The target is a DUF3785 family protein from Clostridium: MKSFKFKHNDEEFILSEDNLSYMEADEIEGFNIEKVLEILAEAKEKVQFDYEYYADNCEECSNSETVDKKYYRFLEYHFYMFIKEGKYIMSNISNDFENTTYSRLEKNRSIDESYIVSIIVCESCRSFTIEIEQCDM

Our starting minibinder is: MSMRERVERFLEIAEEKLSKKQPEAYWEVKFMVDRFLERGSDELIDYFVERIEKIFEKYGVDEELYELLEELR

Structure prediction before any mutation:
Amino acid sequence: MKSFKFKHNDEEFILSEDNLSYMEADEIEGFNIEKVLEILAEAKEKVQFDYEYYADNCEECSNSETVDKKYYRFLEYHFYMFIKEGKYIMSNISNDFENTTYSRLEKNRSIDESYIVSIIVCESCRSFTIEIEQCDM
Amino acid sequence: MSMRERVERFLEIAEEKLSKKQPEAYWEVKFMVDRFLERGSDELIDYFVERIEKIFEKYGVDEELYELLEELR
């Protein structure tokens, strides 16, 4: 079973299909939880989760860490993925990207869409979500 | 001027200065702005500014943008 482990403040977190709450991946061929875990595993120590803060509580457990009882703390990491004709091509943290740039890929028509992929982890119940946002071009 | 309006104005200026020459920096800034406007609050402005500062440091941007960002605090 594919998984990705990381540490934050001496605490270990594990991402796998078992604790995935929700994933936004509609209509992108080849982009799924297995692909995301593969991308993270290839990137290894380049993947650095850090605190992100939101106005809304965790949808799964409603027990996120609070700050001043006004907002809630999560761990988040984001990266870019590049798409051609509705199909996943590569990510900015993939080995395939090391010798190129977004501009170069766009210019030679290797890609036609890009997205920010956000991985948001609840520290309390350890569930996570994957959200995407299309980059305007 | 409300915090929302100030952050929206900041994004407009960032687009003007970054979108053509440093599009990756602009997209990261836009992502943070969009998340702040949708899921943030006024109490989170200092964290928002800190995250944008890290983006600016990563890509190397004009000092004017740092000054405009600091005005959000």

All structures and binding changes here are computed predictions, not measurements.

Let's begin with R to L at position 35, in the binder's second helix, which is expected to reduce affinity. The arginine hydrogen-bonds to the target's Y54 and S118 and forms a salt bridge with its E76. Leucine can do neither, which may be why the variant has no reliable placement.

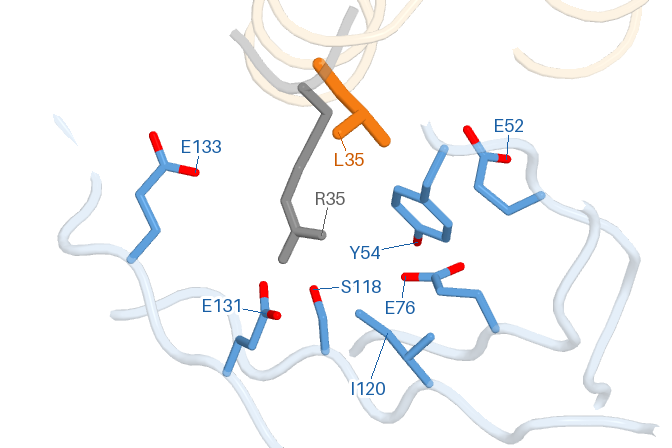
R to L at position 35, with the old side chain gray, the new one orange, and target residues including Y54, E76 and S118 blue. Each close-up shows one of several predicted models, with close polar atoms joined by dashes; the discussion ignores those that don't recur across predictions.

Next comes Y to F at position 47, in the third helix, and the predicted effect is positive. Either ring rests against the target's Y53 and Y71, so the hydroxyl seems dispensable. Elsewhere, binder W27 gains a hydrogen bond to the backbone of target D136 while binder K30 loses its salt bridge there, so the contacts don't clearly explain the gain. This variant becomes the reference, the design we build on and compare against.

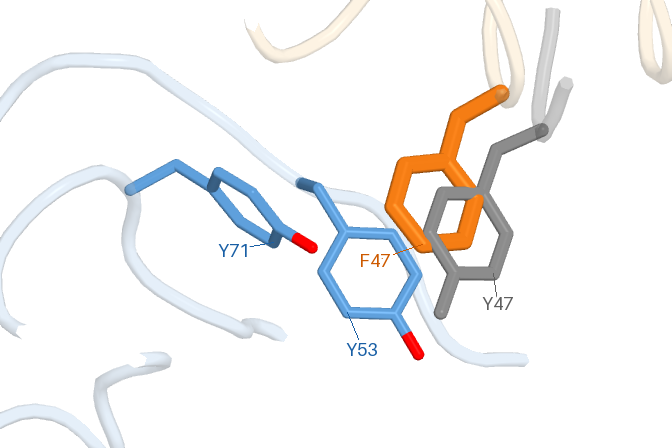
Y to F at position 47, beside target Y53 and Y71.

Now take W to L at position 27, K to Y at 30, R to K at 39 and R to Y at 51. Together they are predicted to diminish binding sharply. In the reference, W27 lies against target Y80, Y102 and C135, and the other three pair with target glutamates. The variant cannot be placed with confidence, perhaps because it gives up a broad ring and two positive charges.

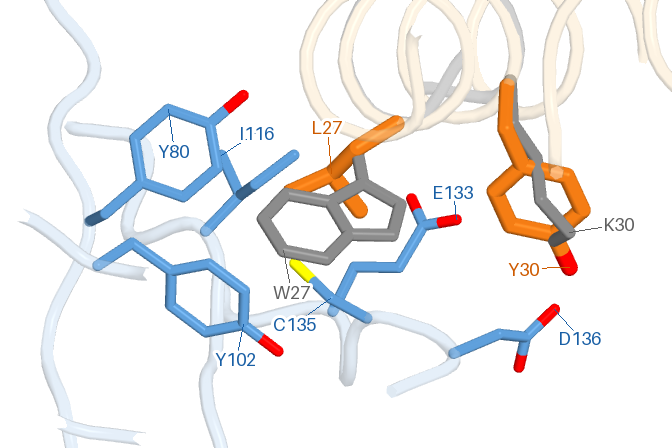
W to L at position 27 and K to Y at 30, overlaid on the reference pose near target Y80 and E133.

Combining E to D at position 24, K to H at 30, F to V at 31 and R to I at 51 is expected to reduce affinity greatly. The ring that meets target H78 and I116 is gone, as are the salt-bridge partners of target E133 and E52. No dependable pose emerges, and we can't single out a cause.

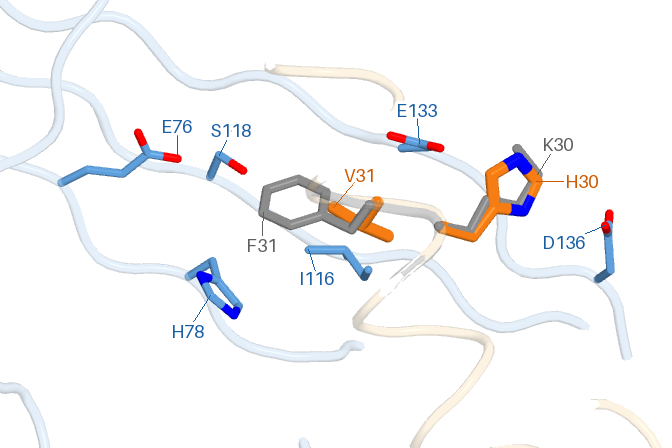
F to V at position 31 and K to H at 30, overlaid on the reference pose near target H78, I116 and E133.

With W to R at position 27, E to R at 28, F to I at 31 and G to E at 40, the predicted effect is strongly negative. Binder E28 and G40 only graze the target, so losing the two aromatic rings is the more plausible cause, but the new contacts are uncertain.

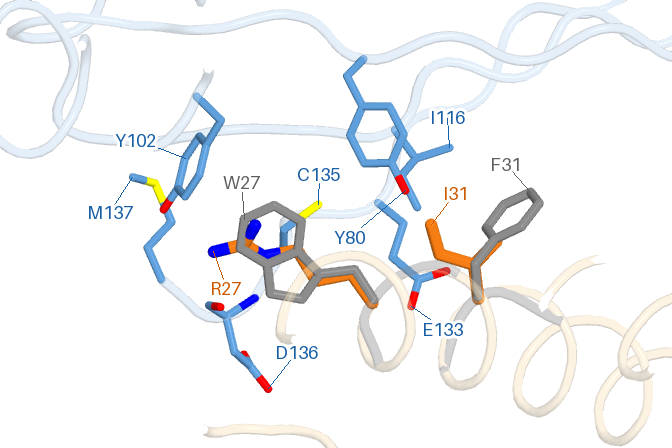
W to R at position 27 and F to I at 31, overlaid on the reference pose near target Y80 and I116.

In the loop after the second helix, S to R at position 41 is predicted to diminish binding substantially. The serine only brushes target A55, and the variant has no trustworthy pose, so the contacts leave this unexplained.

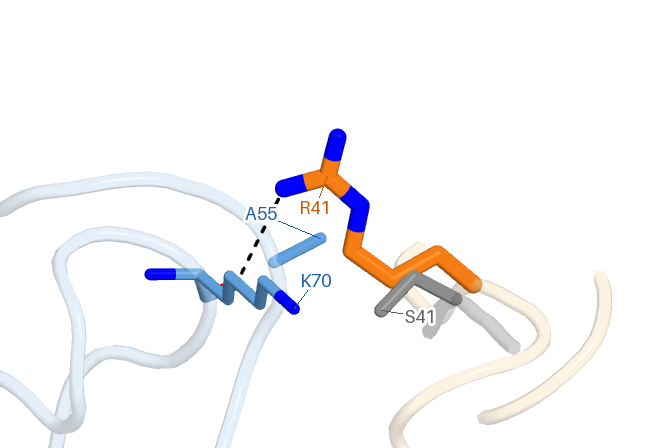
S to R at position 41, near target A55 and K70.

Further along that loop, L to F at position 44 is expected to reduce affinity sharply. Leucine nestles against target Y53, Y54 and Y71. A rigid ring may not fit there in this arrangement, though we have no firm pose to check.

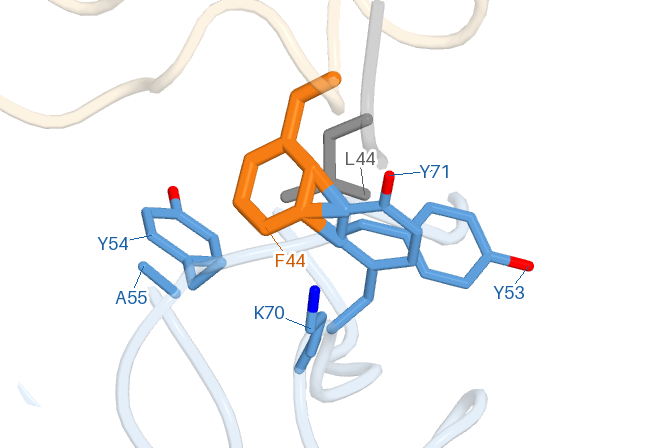
L to F at position 44, among target Y53, Y54 and Y71.

What about E to K at position 24, E to H at 28, F to V at 31 and L to K at 44? The predicted effect is strongly negative, and the placement is unclear. Shrinking the side chain against target H78 and I116 could contribute, as could putting a charge where leucine meets the target's tyrosines.

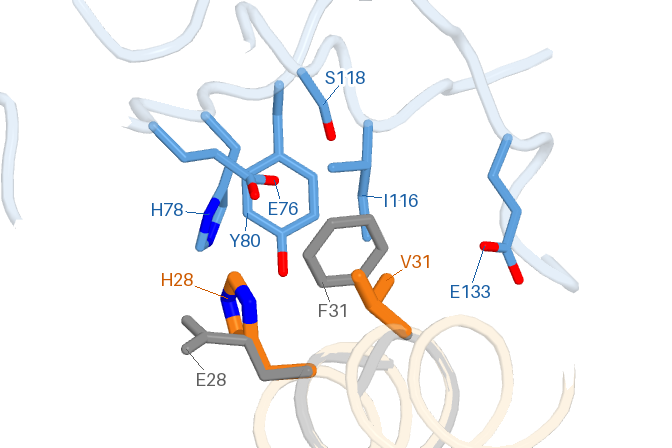
F to V at position 31 and E to H at 28, overlaid on the reference pose near target H78, Y80 and I116.

On its own, F to I at position 31 is predicted to diminish binding greatly. Isoleucine keeps contact with target I116 but trades H78 for Y80. The binder shifts, its W27 loses target C135 and D136, and its K30 loses target E133. The cost may lie in these disturbed neighbours.

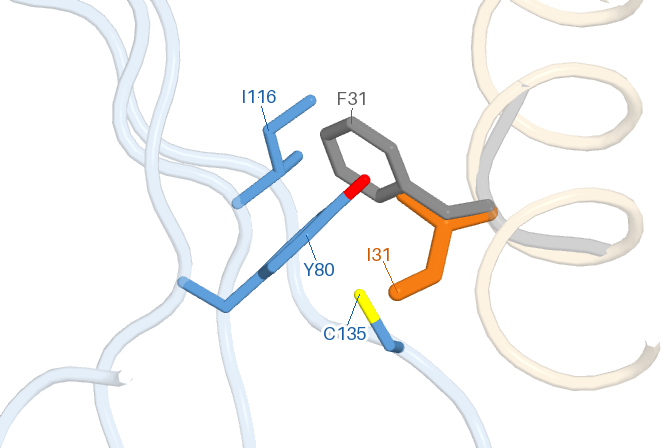
F to I at position 31, with the old binder overlaid on the new pose near target Y80, I116 and C135.

The next trial makes K to H at position 30, E to Y at 43, L to R at 44 and F to H at 47, and is expected to reduce affinity. In a shifted pose, binder Y43 and H47 hydrogen-bond to target E52, while H30 and R44 find no steady partner. Positions 43, 44 and 47 all leave target Y71, and the new bonds apparently don't compensate.

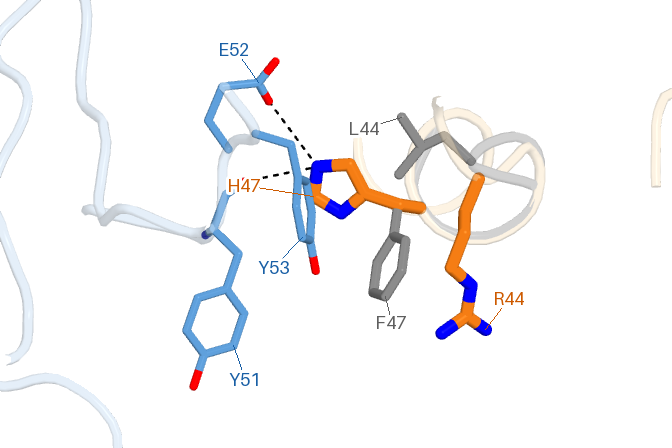
L to R at position 44 and F to H at 47, with the old binder overlaid on the new pose near target Y51, E52 and Y53.

Now consider F to I at position 31, E to I at 38, S to R at 41 and L to F at 44. This set is predicted to boost binding greatly, and it becomes the reference. The binder shifts so that I31 touches target H78, F79, Y80 and I116, with a backbone hydrogen bond to Y80. Binder I38 meets target E133 and C135, where the glutamate had no steady contact. Binder F44 covers target Y53, Y54, A55 and Y71, R41 only skims A55, and W27 now reaches target N92, F97 and M137.

Notice that three of these mutations were each strongly unfavourable alone. Removing a negative charge near target E133 may allow a pose that suits them, but position 38 is never changed by itself, so the credit belongs to the combination.

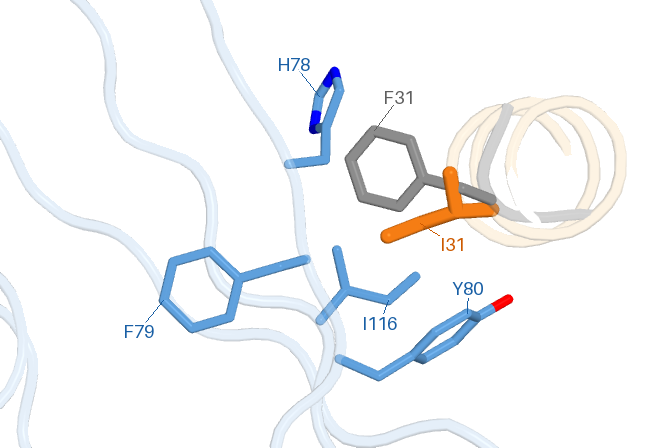
F to I at position 31, with the old binder overlaid on the new pose near target H78, F79, Y80 and I116.

M to R at position 32, in the second helix, is expected to leave affinity about the same. Methionine hardly engages the target, whereas arginine pairs with its E52 and leans on its H78. But binder R35 then leaves E52 for target S118, E131 and E133, so the exchanges may cancel. We keep methionine.

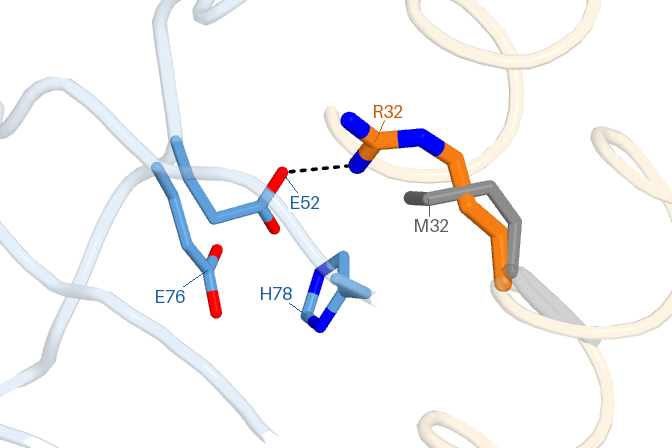
M to R at position 32, near target E52, E76 and H78.

For I to L at position 31, D to N at 34, I to K at 38 and R to G at 51, the predicted effect is strongly negative. These mutations alter both packed isoleucines and a hydrogen-bond partner of target Y80, and remove a salt bridge to target E52. Glycine may also loosen the third helix. With no convincing pose, the causes stay entangled.

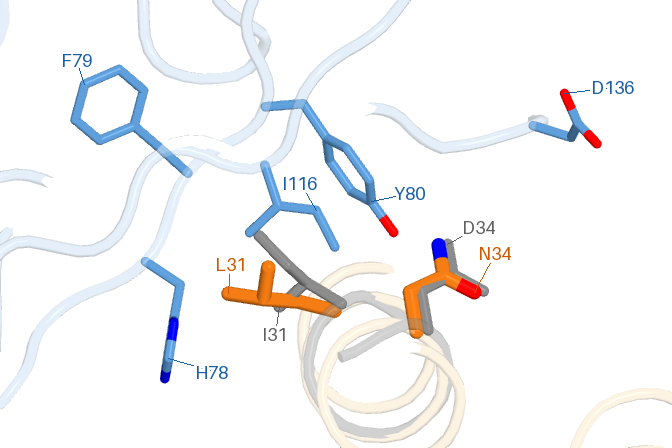
I to L at position 31 and D to N at 34, overlaid on the reference pose near target H78, Y80 and I116.

Back in the second helix, R to Y at position 39 is predicted to diminish binding. Arginine bridges target E131 and E133, while tyrosine touches and hydrogen-bonds to E133 alone. This acidic pair seems to prefer a positive charge.

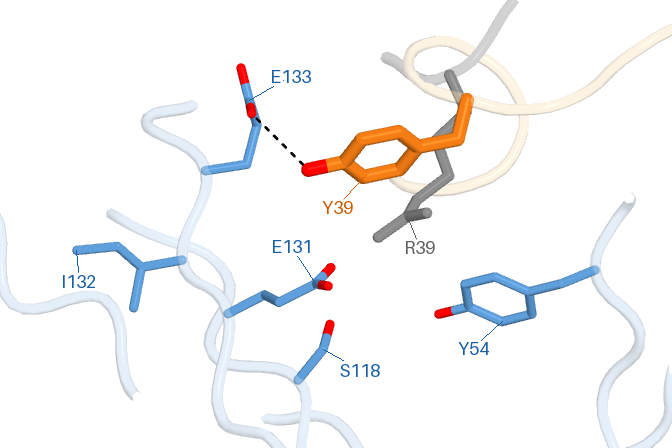
R to Y at position 39, beside target E131 and E133.

Together, M to A at position 32, D to N at 34, R to V at 51 and K to Q at 58 are expected to reduce affinity substantially. Valine cannot replace the arginine's bonds to target E52 and the Y51 backbone, and hydrogen bonds to target Y80 and Q48 may also suffer. The variant's pose is too uncertain to say more.

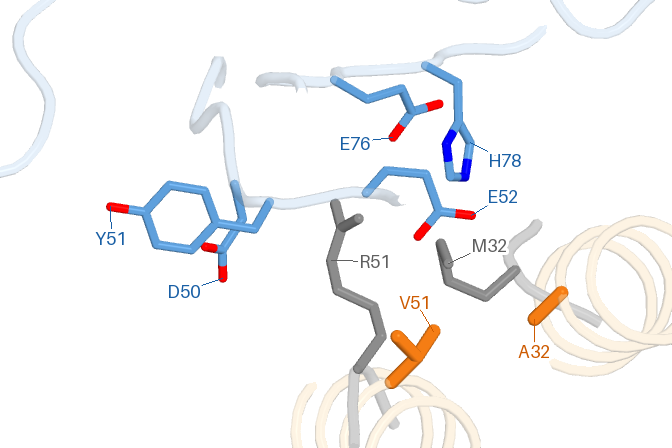
R to V at position 51 and M to A at 32, near target Y51, E52 and H78.

With K to W at position 30, in the second helix, the predicted effect is strongly negative. Lysine lies along target Y80 and M137, and its backbone hydrogen-bonds to Y80. No clear pose is found with tryptophan, which may crowd a patch that binder W27 already occupies.

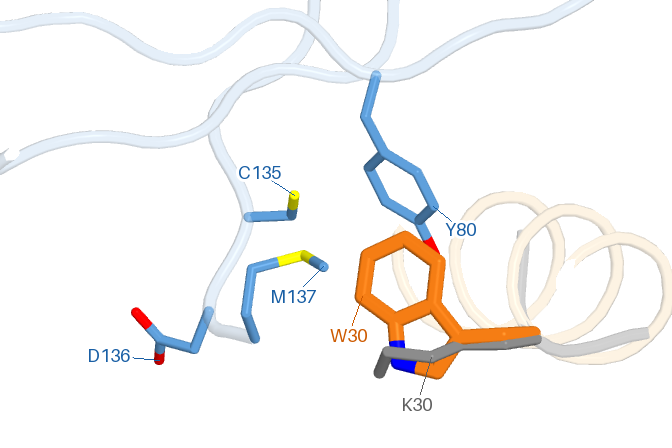
K to W at position 30, overlaid on the reference pose near target Y80 and M137.

In the third helix, F to L at position 47 is predicted to diminish binding sharply. Leucine keeps target Y53 but loses Y71, and binder F44 comes away from target Y53 and Y54. The ring appears to support the whole aromatic cluster.

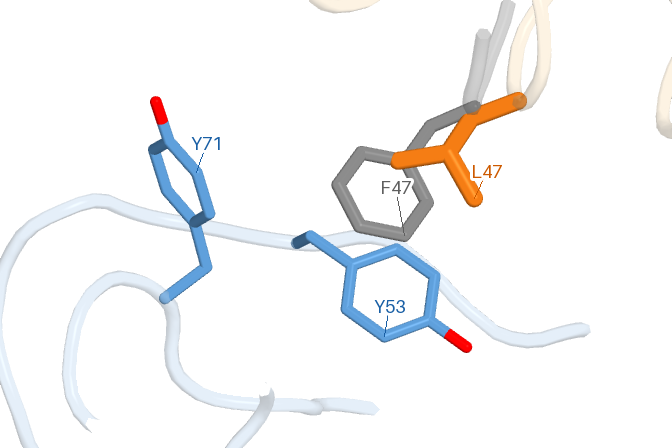
F to L at position 47, beside target Y53 and Y71.

The best design therefore carries F to I at position 31, E to I at 38, S to R at 41, L to F at 44 and Y to F at 47, a set expected to enhance affinity greatly over the start.

Its sequence is: MSMRERVERFLEIAEEKLSKKQPEAYWEVKIMVDRFLIRGRDEFIDFFVERIEKIFEKYGVDEELYELLEELR

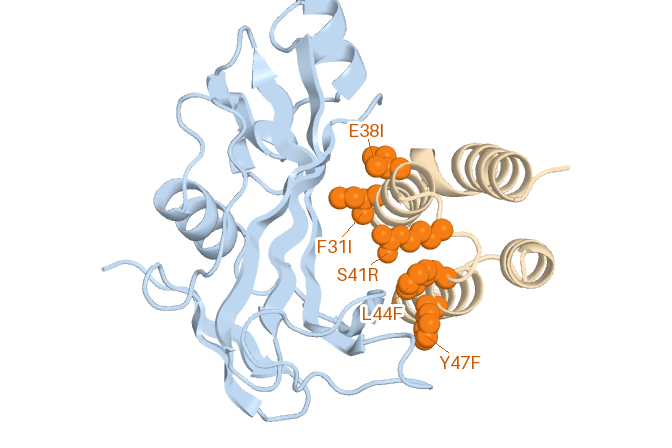
The final complex, with the target pale blue, the binder pale orange and the mutated side chains as orange spheres.

So what does this target want? The predictions favour two packed patches with positive charges between them. In one, binder W27, a slender K30 and I31 gather around target Y80, with I38 nearby against E133 and C135. In the other, phenylalanines at 44 and 47 meet target Y53 and Y71. Arginines at 35, 39 and 51 serve the target's acidic E52, E76, E131 and E133, though 51 is never tested alone.

The predictions argue against removing the charge at 35 or 39, placing tryptophan at 30, or giving up the ring at 47. They also favour I31, R41 and F44 only as a set with I38, so avoid introducing those mutations singly.